Q: What surface does this minibinder cover? Its target is a winged helix DNA-binding domain-containing protein from Chloroflexota, possibly just one domain of it.

Target: MNLNSIWSALEESYGVCADTSAPAIEKFAEENHLSAGYWSWGPAIILFPNETISSAQWMRIFPYGIPQTINERLASASEGGYLVADGEGFHSTEKGKGISHQALQALTDGIAHLRPLPPADIQRLVDYLIQLSDASFAASEPPPKFCLTHYKNYKSTFNNNAPLIRLFVHYFKELDFYRMDSHMAAWRIHNIEGNRWEVFSEVWRGKINTLDKIFDELGFRGFTRDEYAQAFQELVARGWIEENAGAYHVTAEGKRIREEAEALTDKYFFAPWSCLSESELDELASLAGQLRDGLKKSETN

Starting binder: SEALEDADDFVTIAEIKKEIKELADRYKNGGMSTSTVRKEFRKLLRRFKSSRRPWKSGRSPDPRDYVFFLRELFFKLIRE

Structure prediction before any mutation:
């Protein structure tokens, strides 16, 4: 059984749903005069509904940014009345909660027409994803369950009458957030910050391997050119990359480290899938493939 | 090892930023409607996201921050 093949079919299915919903969400944002920053702070309101919203909490889910940039986006939402300052962070207002929930209703409305499979087959697929999510939540650490646990807060954005395709989107995302927990657990063992891990991953990929290229690729995050130069020096000091005439390349040790992180991610992410029998995994594989194919047929592009 | 097999299709932020700026310039020069420029932007995002699908060998960190940045860039450019 190739579990990555099943996951790939589910990811492709989600991709079609996400693309299909995008026009409805964009129209909603325009009609409500939401700033371009909404795409950052809107999710934070749903992920952290009863908690202080801070760059530190955001970075436990999305570890590759910097506090300064994240705090600027949160402050902008506060100026708009969607958040209010609370010590070192923010908490959501009723206005912020309302607008973020309405955006997810727009998402739901944008995909409600999709009929990729008979309803019973979508329901069976969703029931498998619920079982996988429950098993992932119950699994021993590592990985931690921070991303998975917070994504469960998205259940507040739909009800039992929601289209079955919306349930697929939700439970796929619960698993996707558990995969994010799994990947972070796989690289944080090296006691490295996310921004350094991201630079390392780009060098390992082999396309973006000079200071100029890294700054062009990642500078939107708000790090300075000098800070990226320091990131390269830190990775050289670890022995994971080496420099030759201004270009950086992964060393044999760096390659081993990065490949082990991929393998460990898969080990963590798929371990709970043993809650399904071989015949159940075969059925899940068939349903996931049919969902992907049905959604791709519905695409006009 | 296998991560680099998909590198040729990989779309960098520098490449997609250039295409987004060119698209915004055509819109501002009166070459297309608001509805059309948004549709073209979504096609660019689809290609970018497809080139970075996390299920492929050589998985990188989650690209969602990139998508948020690119949307911010596009909407700022068409308002200018």
């Amino acid at each position: 059984m190739n579990l990555n093949s099943i996951w790939s079919a589910l990811e492709e299915s989600y991709g079609v749903c996400a693309d299909t919903s995008a026009p409805a969400i964009e129209k909603f944002a325009e009609e409500n005069h939401l700033s371009a920053g909404y795409w950052s702070w809107g999710p934070a309101i749903i992920l952290f509904p009863n908690e202080t919203i801070s760059s530190a909490q955001w970075m436990r889910i999305f570890p590759y940014g910097i506090p300064q940039t994240i705090n600027e986006r949160l402050a902008s939402a506060s100026e708009g009345g969607y958040l209010v300052a609370d010590g070192e962070g923010f908490h959501s207002t009723e206005k912020g909660k309302g607008i973020s929930h309405q955006a997810l209703q727009a998402l739901t409305d944008g995909i409600a027409h999709l009929r990729p499979l008979p309803p019973a087959d979508i329901q069976r697929l969703v029931d498998y994803l619920i079982q996988l999510s429950d098993a992932s939540f119950a699994a021993s650490e590592p990985p931690p369950k921070f991303c998975l646990t917070h994504y469960k807060n998205y259940k507040s954005t739909f009800n039992n009458n929601a289209p079955l395709i919306r349930l697929f989107v939700h439970y796929f995302k619960e698993l996707d957030f558990y995969r994010m927990d799994s990947h972070m657990a796989a690289w944080r063992i090296h006691n490295i910050e996310g921004n350094r891990w991201e630079v390392f991953s780009e060098v390992w990929r082999g396309k973006i391997n000079t200071l100029d290229k890294i700054f062009d690729e990642l500078g939107f995050r708000g790090f300075t050119r000098d800070e990226y130069a320091q990131a390269f020096q830190e990775l050289v000091a670890r022995g994971w990359i080496e420099e030759n005439a201004g270009a950086y390349h992964v060393t044999a040790e760096g390659k081993r480290i990065r490949e082990e992180a991929e393998a460990l991610t898969d080990k963590y992410f798929f371990a709970p899938w043993s809650c399904l029998s071989e015949s159940e995994l075969d059925e899940l594989a068939s349903l996931a493939g049919q969902l992907r194919d049905g959604l791709k047929k519905s695409e006009t592009n | 090892s296998e991560a680099l097999e998909d590198a040729d299709d990989f779309v960098t932020i520098a490449e997609i930023k250039k295409e987004i700026k060119e698209l915004a310039d055509r819109y501002k020069n009166g070459g297309m409607s608001t509805s059309t420029v948004r549709k073209e932007f979504r096609k660019l995002l689809r290609r970018f996201k497809s080139s970075r699908r996390p299920w492929k060998s050589g998985r990188s960190p989650d690209p969602r921050d990139y998508v948020f940045f690119l949307r911010e860039l596009f909407f700022k450019l068409i308002r200018e």

A: It covers a mostly helical surface where charged side chains mix with aromatic ones, including the target's W39, F62 and F220. The structures, and every verdict on whether binding rises, falls or holds, are computed rather than measured.

Q: Call the best design so far the parent. I only have budget for mutations that improve on it. Does E15->R in the binder qualify?

A: It doesn't; predicted binding is flat, so the parent stays. E15, in helix 2, forms a salt bridge with target K207, while arginine finds no lasting partner. That bridge appears dispensable.

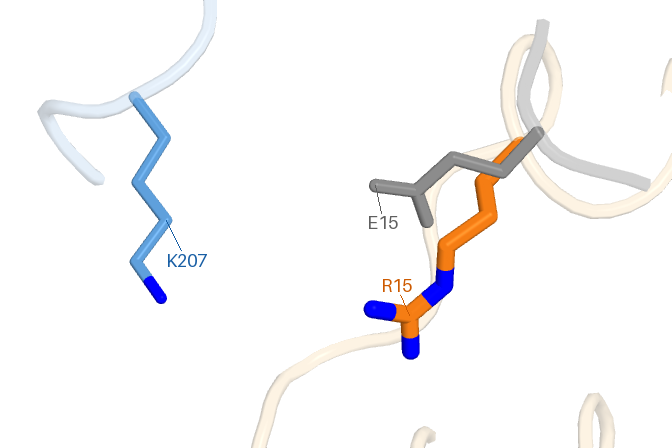
E15->R, with the old side chain in gray, the new one in orange and target K207 in blue. Here and below, any dashes link polar atoms that lie close in one sampled model; some don't hold up in repeat predictions, and the text doesn't count them.

Q: True or false: with I13->K, the binder no longer binds as well as the parent.

A: True, it is predicted to bind less well. I13, in helix 2, rests against target E217 and F220. Lysine keeps the backbone hydrogen bond to E217 and adds a salt bridge, but leaves F220. The binder shifts, and its R64 loses target F62 and D176, so the new charge pair may cost more elsewhere than it earns.

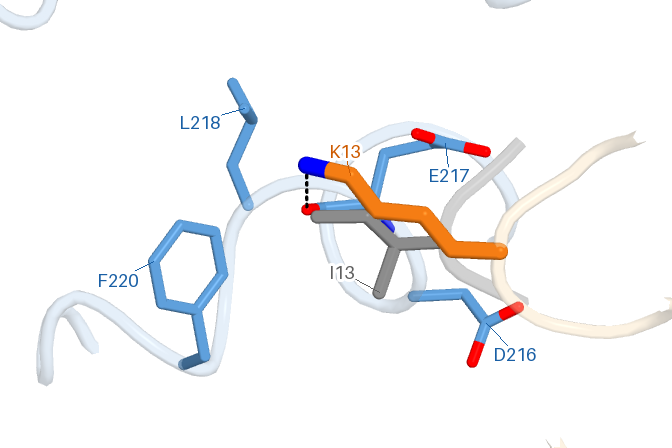
I13->K beside target E217 and F220.

Q: Pick the word for binding with D65->E/F68->L/R71->E/E72->L: stronger or weaker?

A: Weaker, in the prediction. All four lie in helix 4. E65 keeps the salt bridge to target R221, but L68 retains only W39 of the target's W39 and W58, E71 lets go of target W39, and L72 cannot pair with target R73. These losses plausibly add up, though none is isolated.

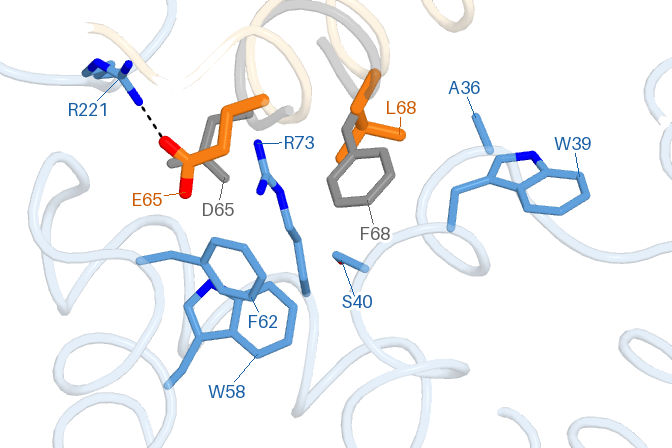
D65->E/F68->L with target W39, W58 and R221.

Q: Does I13->W earn a place in my budget?

A: No; predicted binding drops sharply. The design has no reliable bound arrangement, so there are no new contacts to read. Tryptophan may be too bulky for the spot isoleucine occupies beside target E217 and F220.

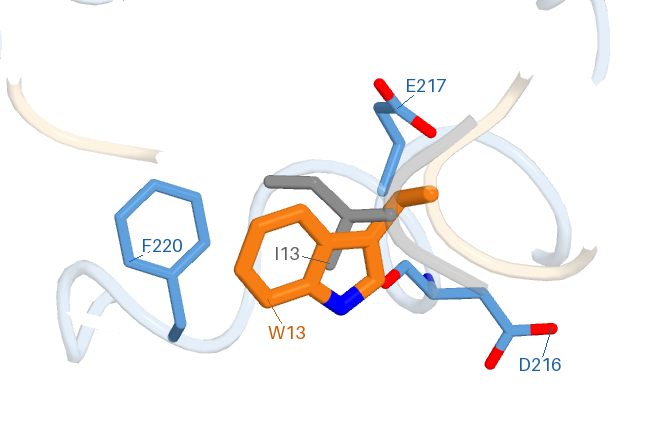
I13->W with target D216, E217 and F220.

Q: True or false: R42->E/S60->Y/D62->Q/E72->Q falls short of the parent.

A: True, modelled binding is weaker. In helix 3, E42 replaces a salt bridge to target E26 with likely repulsion, and the binder's nearby R38 and R46 lose their bridges too. Q72 gives up target R73. In the loop, Y60 gains contacts with target E202 and R205, while position 62 still only grazes the surface. The lost charge pairs probably outweigh the gains.

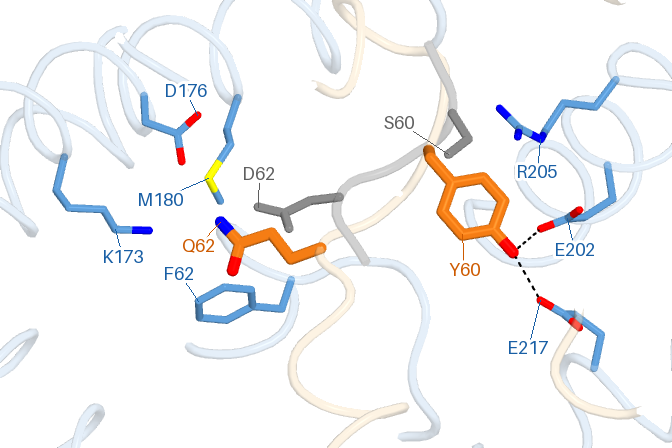
S60->Y/D62->Q with target M180, E202 and R205.

Q: Stronger or weaker with R38->E/R64->K/F68->P/E72->D?

A: Far weaker, as computed, with no dependable placement on the target. In the parent, R38, R64 and E72 pair with target E30, D176 and R73, and F68 lies against target W39 and W58. Proline may disrupt helix 4, and E38 may repel target E30, but the effects can't be separated.

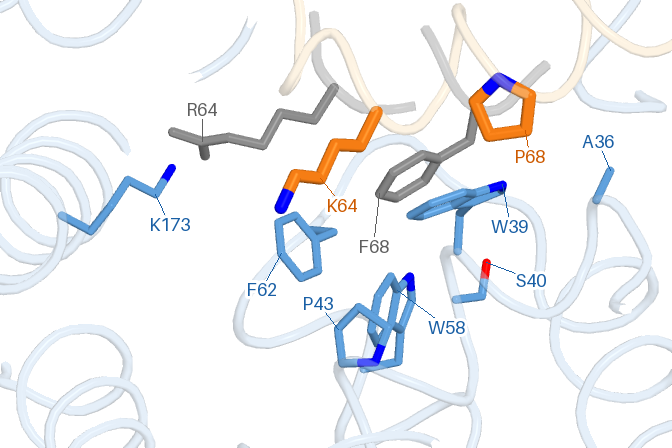
R64->K/F68->P with target W39, W58, F62 and K173.

Q: Does R64->H qualify as an improvement?

A: It doesn't; expected binding is level, and the parent is kept. R64, in helix 4, touches target F62 and pairs with D176, but also sits near the target's positive K173. Histidine holds no steady contact, and the binder shifts. Losing an attraction and a repulsion together may roughly cancel out.

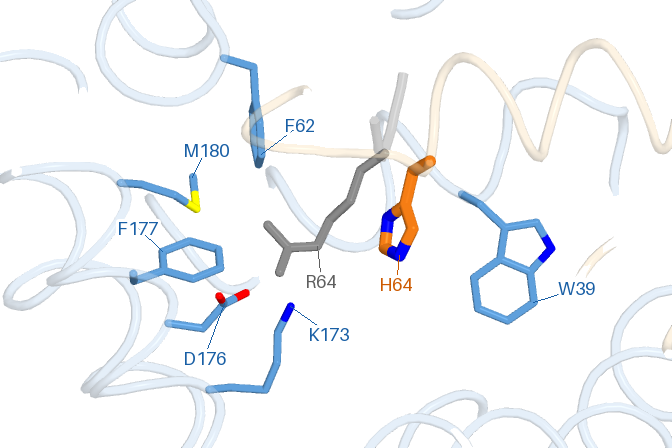
R64->H near target F62, K173 and D176.

Q: True or false: I13->L binds less well than the parent.

A: False; it is predicted to bind about as well, though it isn't carried forward. Leucine preserves the packing and backbone hydrogen bond with target E217 while losing F220. That contact therefore seems optional, and moderate size without charge may matter more here.

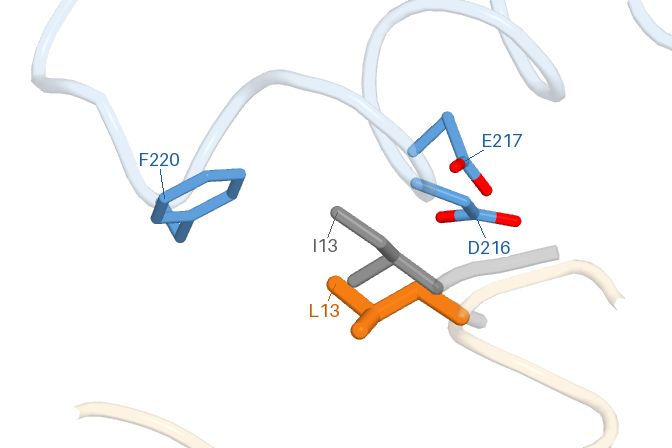
I13->L beside target E217 and F220.

Q: Which word fits A3->G/E15->D/R42->K/R64->H: stronger or weaker?

A: Weaker, by prediction. A3, in helix 1, only brushes target W204, but the other three have salt bridges to target K207, E26 and D176. The binder moves, and none of the replacements keeps a stable contact. Since R64->H alone and an earlier loss of the K207 bridge are tolerated, suspicion leans toward R42->K or a helix-loosening glycine.

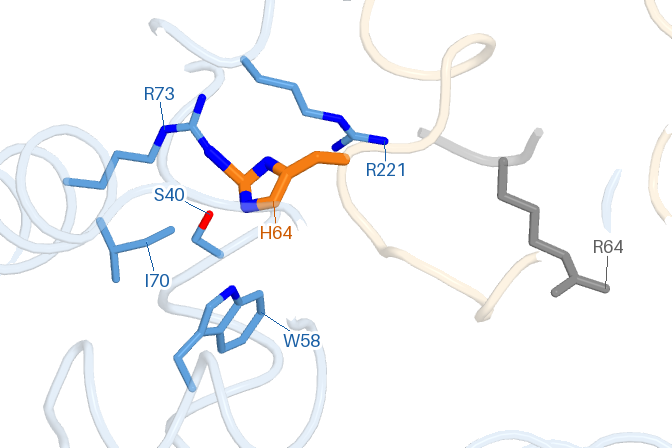
R64->H, with the old binder laid onto the new pose, near target W58, R73 and R221.

Q: Is F69->Y worth my budget?

A: No; modelled binding is about unchanged, and the starting design remains the parent. Either ring at this helix 4 position leans on target F220, and the added hydroxyl finds no evident partner.

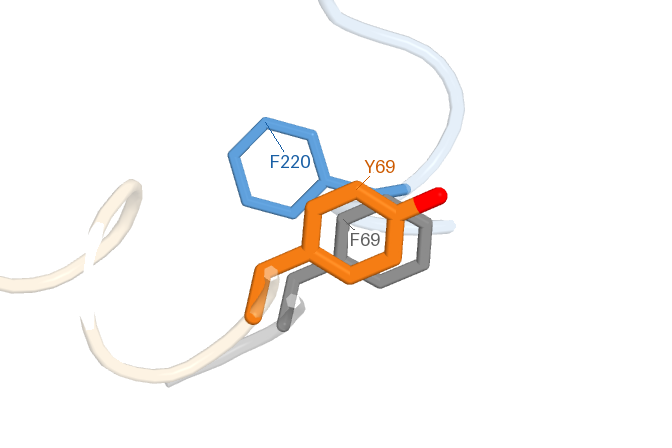
F69->Y against target F220.

Q: True or false: with D65->E alone, binding falls below the parent's.

A: False; it is predicted to bind better, and this design becomes the parent. Glutamate keeps the salt bridge to target R221, and its extra methylene apparently lets it hydrogen-bond to target W58 and pack against F62. Binder A14 and K17 also gain hydrogen bonds to target E217 and D216. The earlier setback that includes D65->E thus probably comes from its companion mutations.

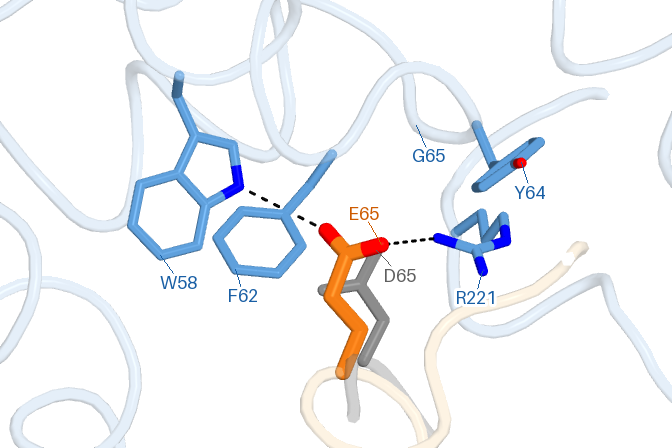
D65->E with target W58, F62 and R221.

Q: On that parent, is Y66->K stronger or weaker?

A: Neither; the two are predicted to be about equal, so the parent stands. Y66, in helix 4, hydrogen-bonds to target E198 and contacts L218 and F220. Lysine keeps F220 and bridges to target E202 and E217, but comes close to the target's positive R205. Gains and costs seem to balance.

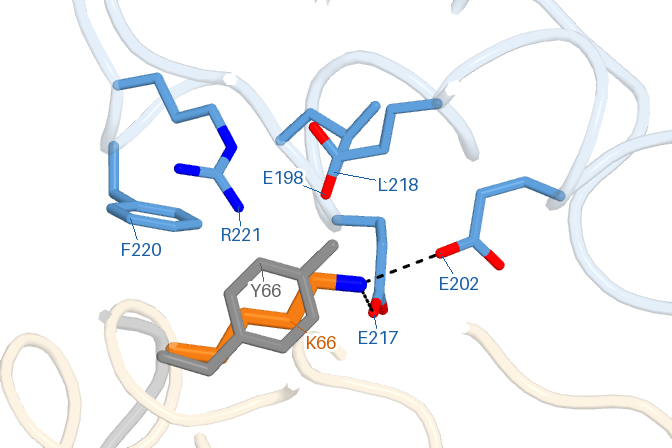
Y66->K among target E198, E202, E217 and F220.

Q: Does P54->S/R59->D/P61->Y/Y66->K qualify for the budget?

A: It qualifies; predicted binding goes up, making this the new parent. In the loop, R59 hardly meets the target, whereas D59 packs against target W204 and pairs with R205 and R258, despite the target's nearby E262. Position 61 trades target Y64 for R205, and position 54, in helix 3, goes from marginal contact to nothing steady. The binder shifts, with K66 again bridging to target E202 and E217, now without the close approach to R205. Since Y66->K alone is neutral, the gain seems to need at least one of the others.

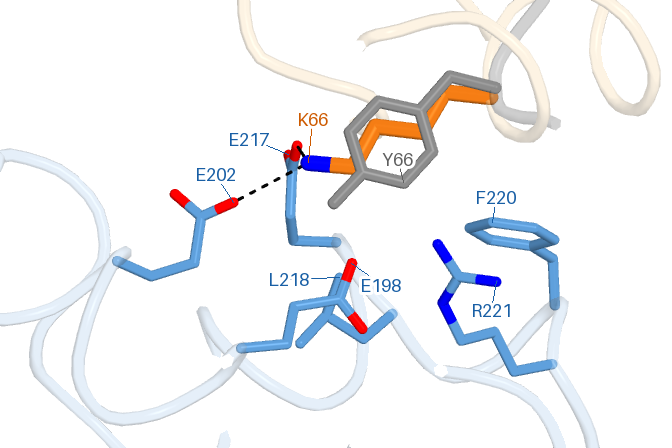
Y66->K with target E202, E217 and F220.

Q: True or false: with K56->A, the binder no longer matches this parent.

A: True, computed binding is weaker, so lysine stays. K56, in the loop, hydrogen-bonds to the backbone of target W204 and lies along W204 and R205. Alanine keeps only the W204 packing. The binder shifts, and its W55 and D59 lose their bonds to target R205, suggesting that K56 steadies this whole stretch.

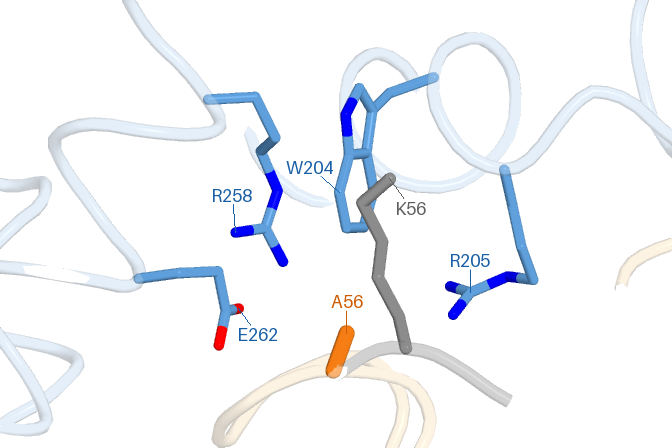
K56->A, with the old binder laid onto the new pose, near target W204 and R205.

Q: Which design comes out best overall?

A: The one carrying P54->S/R59->D/P61->Y/D65->E/Y66->K. It is predicted to bind far better than the start, with a confidently modelled interface.

Final binder: SEALEDADDFVTIAEIKKEIKELADRYKNGGMSTSTVRKEFRKLLRRFKSSRRSWKSGDSYDPREKVFFLRELFFKLIRE

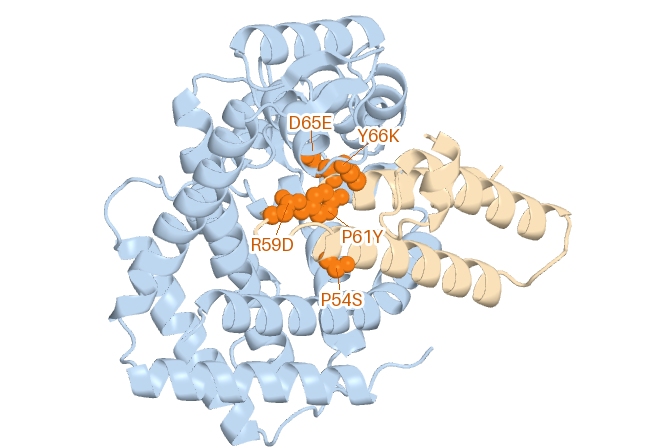
The final complex, with the target pale blue, the binder pale orange and side chains that differ from the start as orange spheres.

Q: So what does this target want from a binder?

A: The predictions most directly favor glutamate at binder position 65, reaching target R221 and F62, and lysine at 56, holding target W204 and R205. As a group with S54, they also favor D59 facing target R205 and R258, Y61 against R205, and K66 between target E202 and E217.

Binder position 13 suits isoleucine or leucine, and 69 accepts phenylalanine or tyrosine against target F220. With less certainty, because they change only in combinations, the predictions favor keeping binder F68 and R71 on target W39, R38 and R42 opposite target E30 and E26, and E72 opposite target R73. Binder positions 15 and 64 look more forgiving.

They argue against lysine or tryptophan at 13 and alanine at 56, and probably against proline within helix 4 or acidic side chains where helix 3 faces the target's own acids.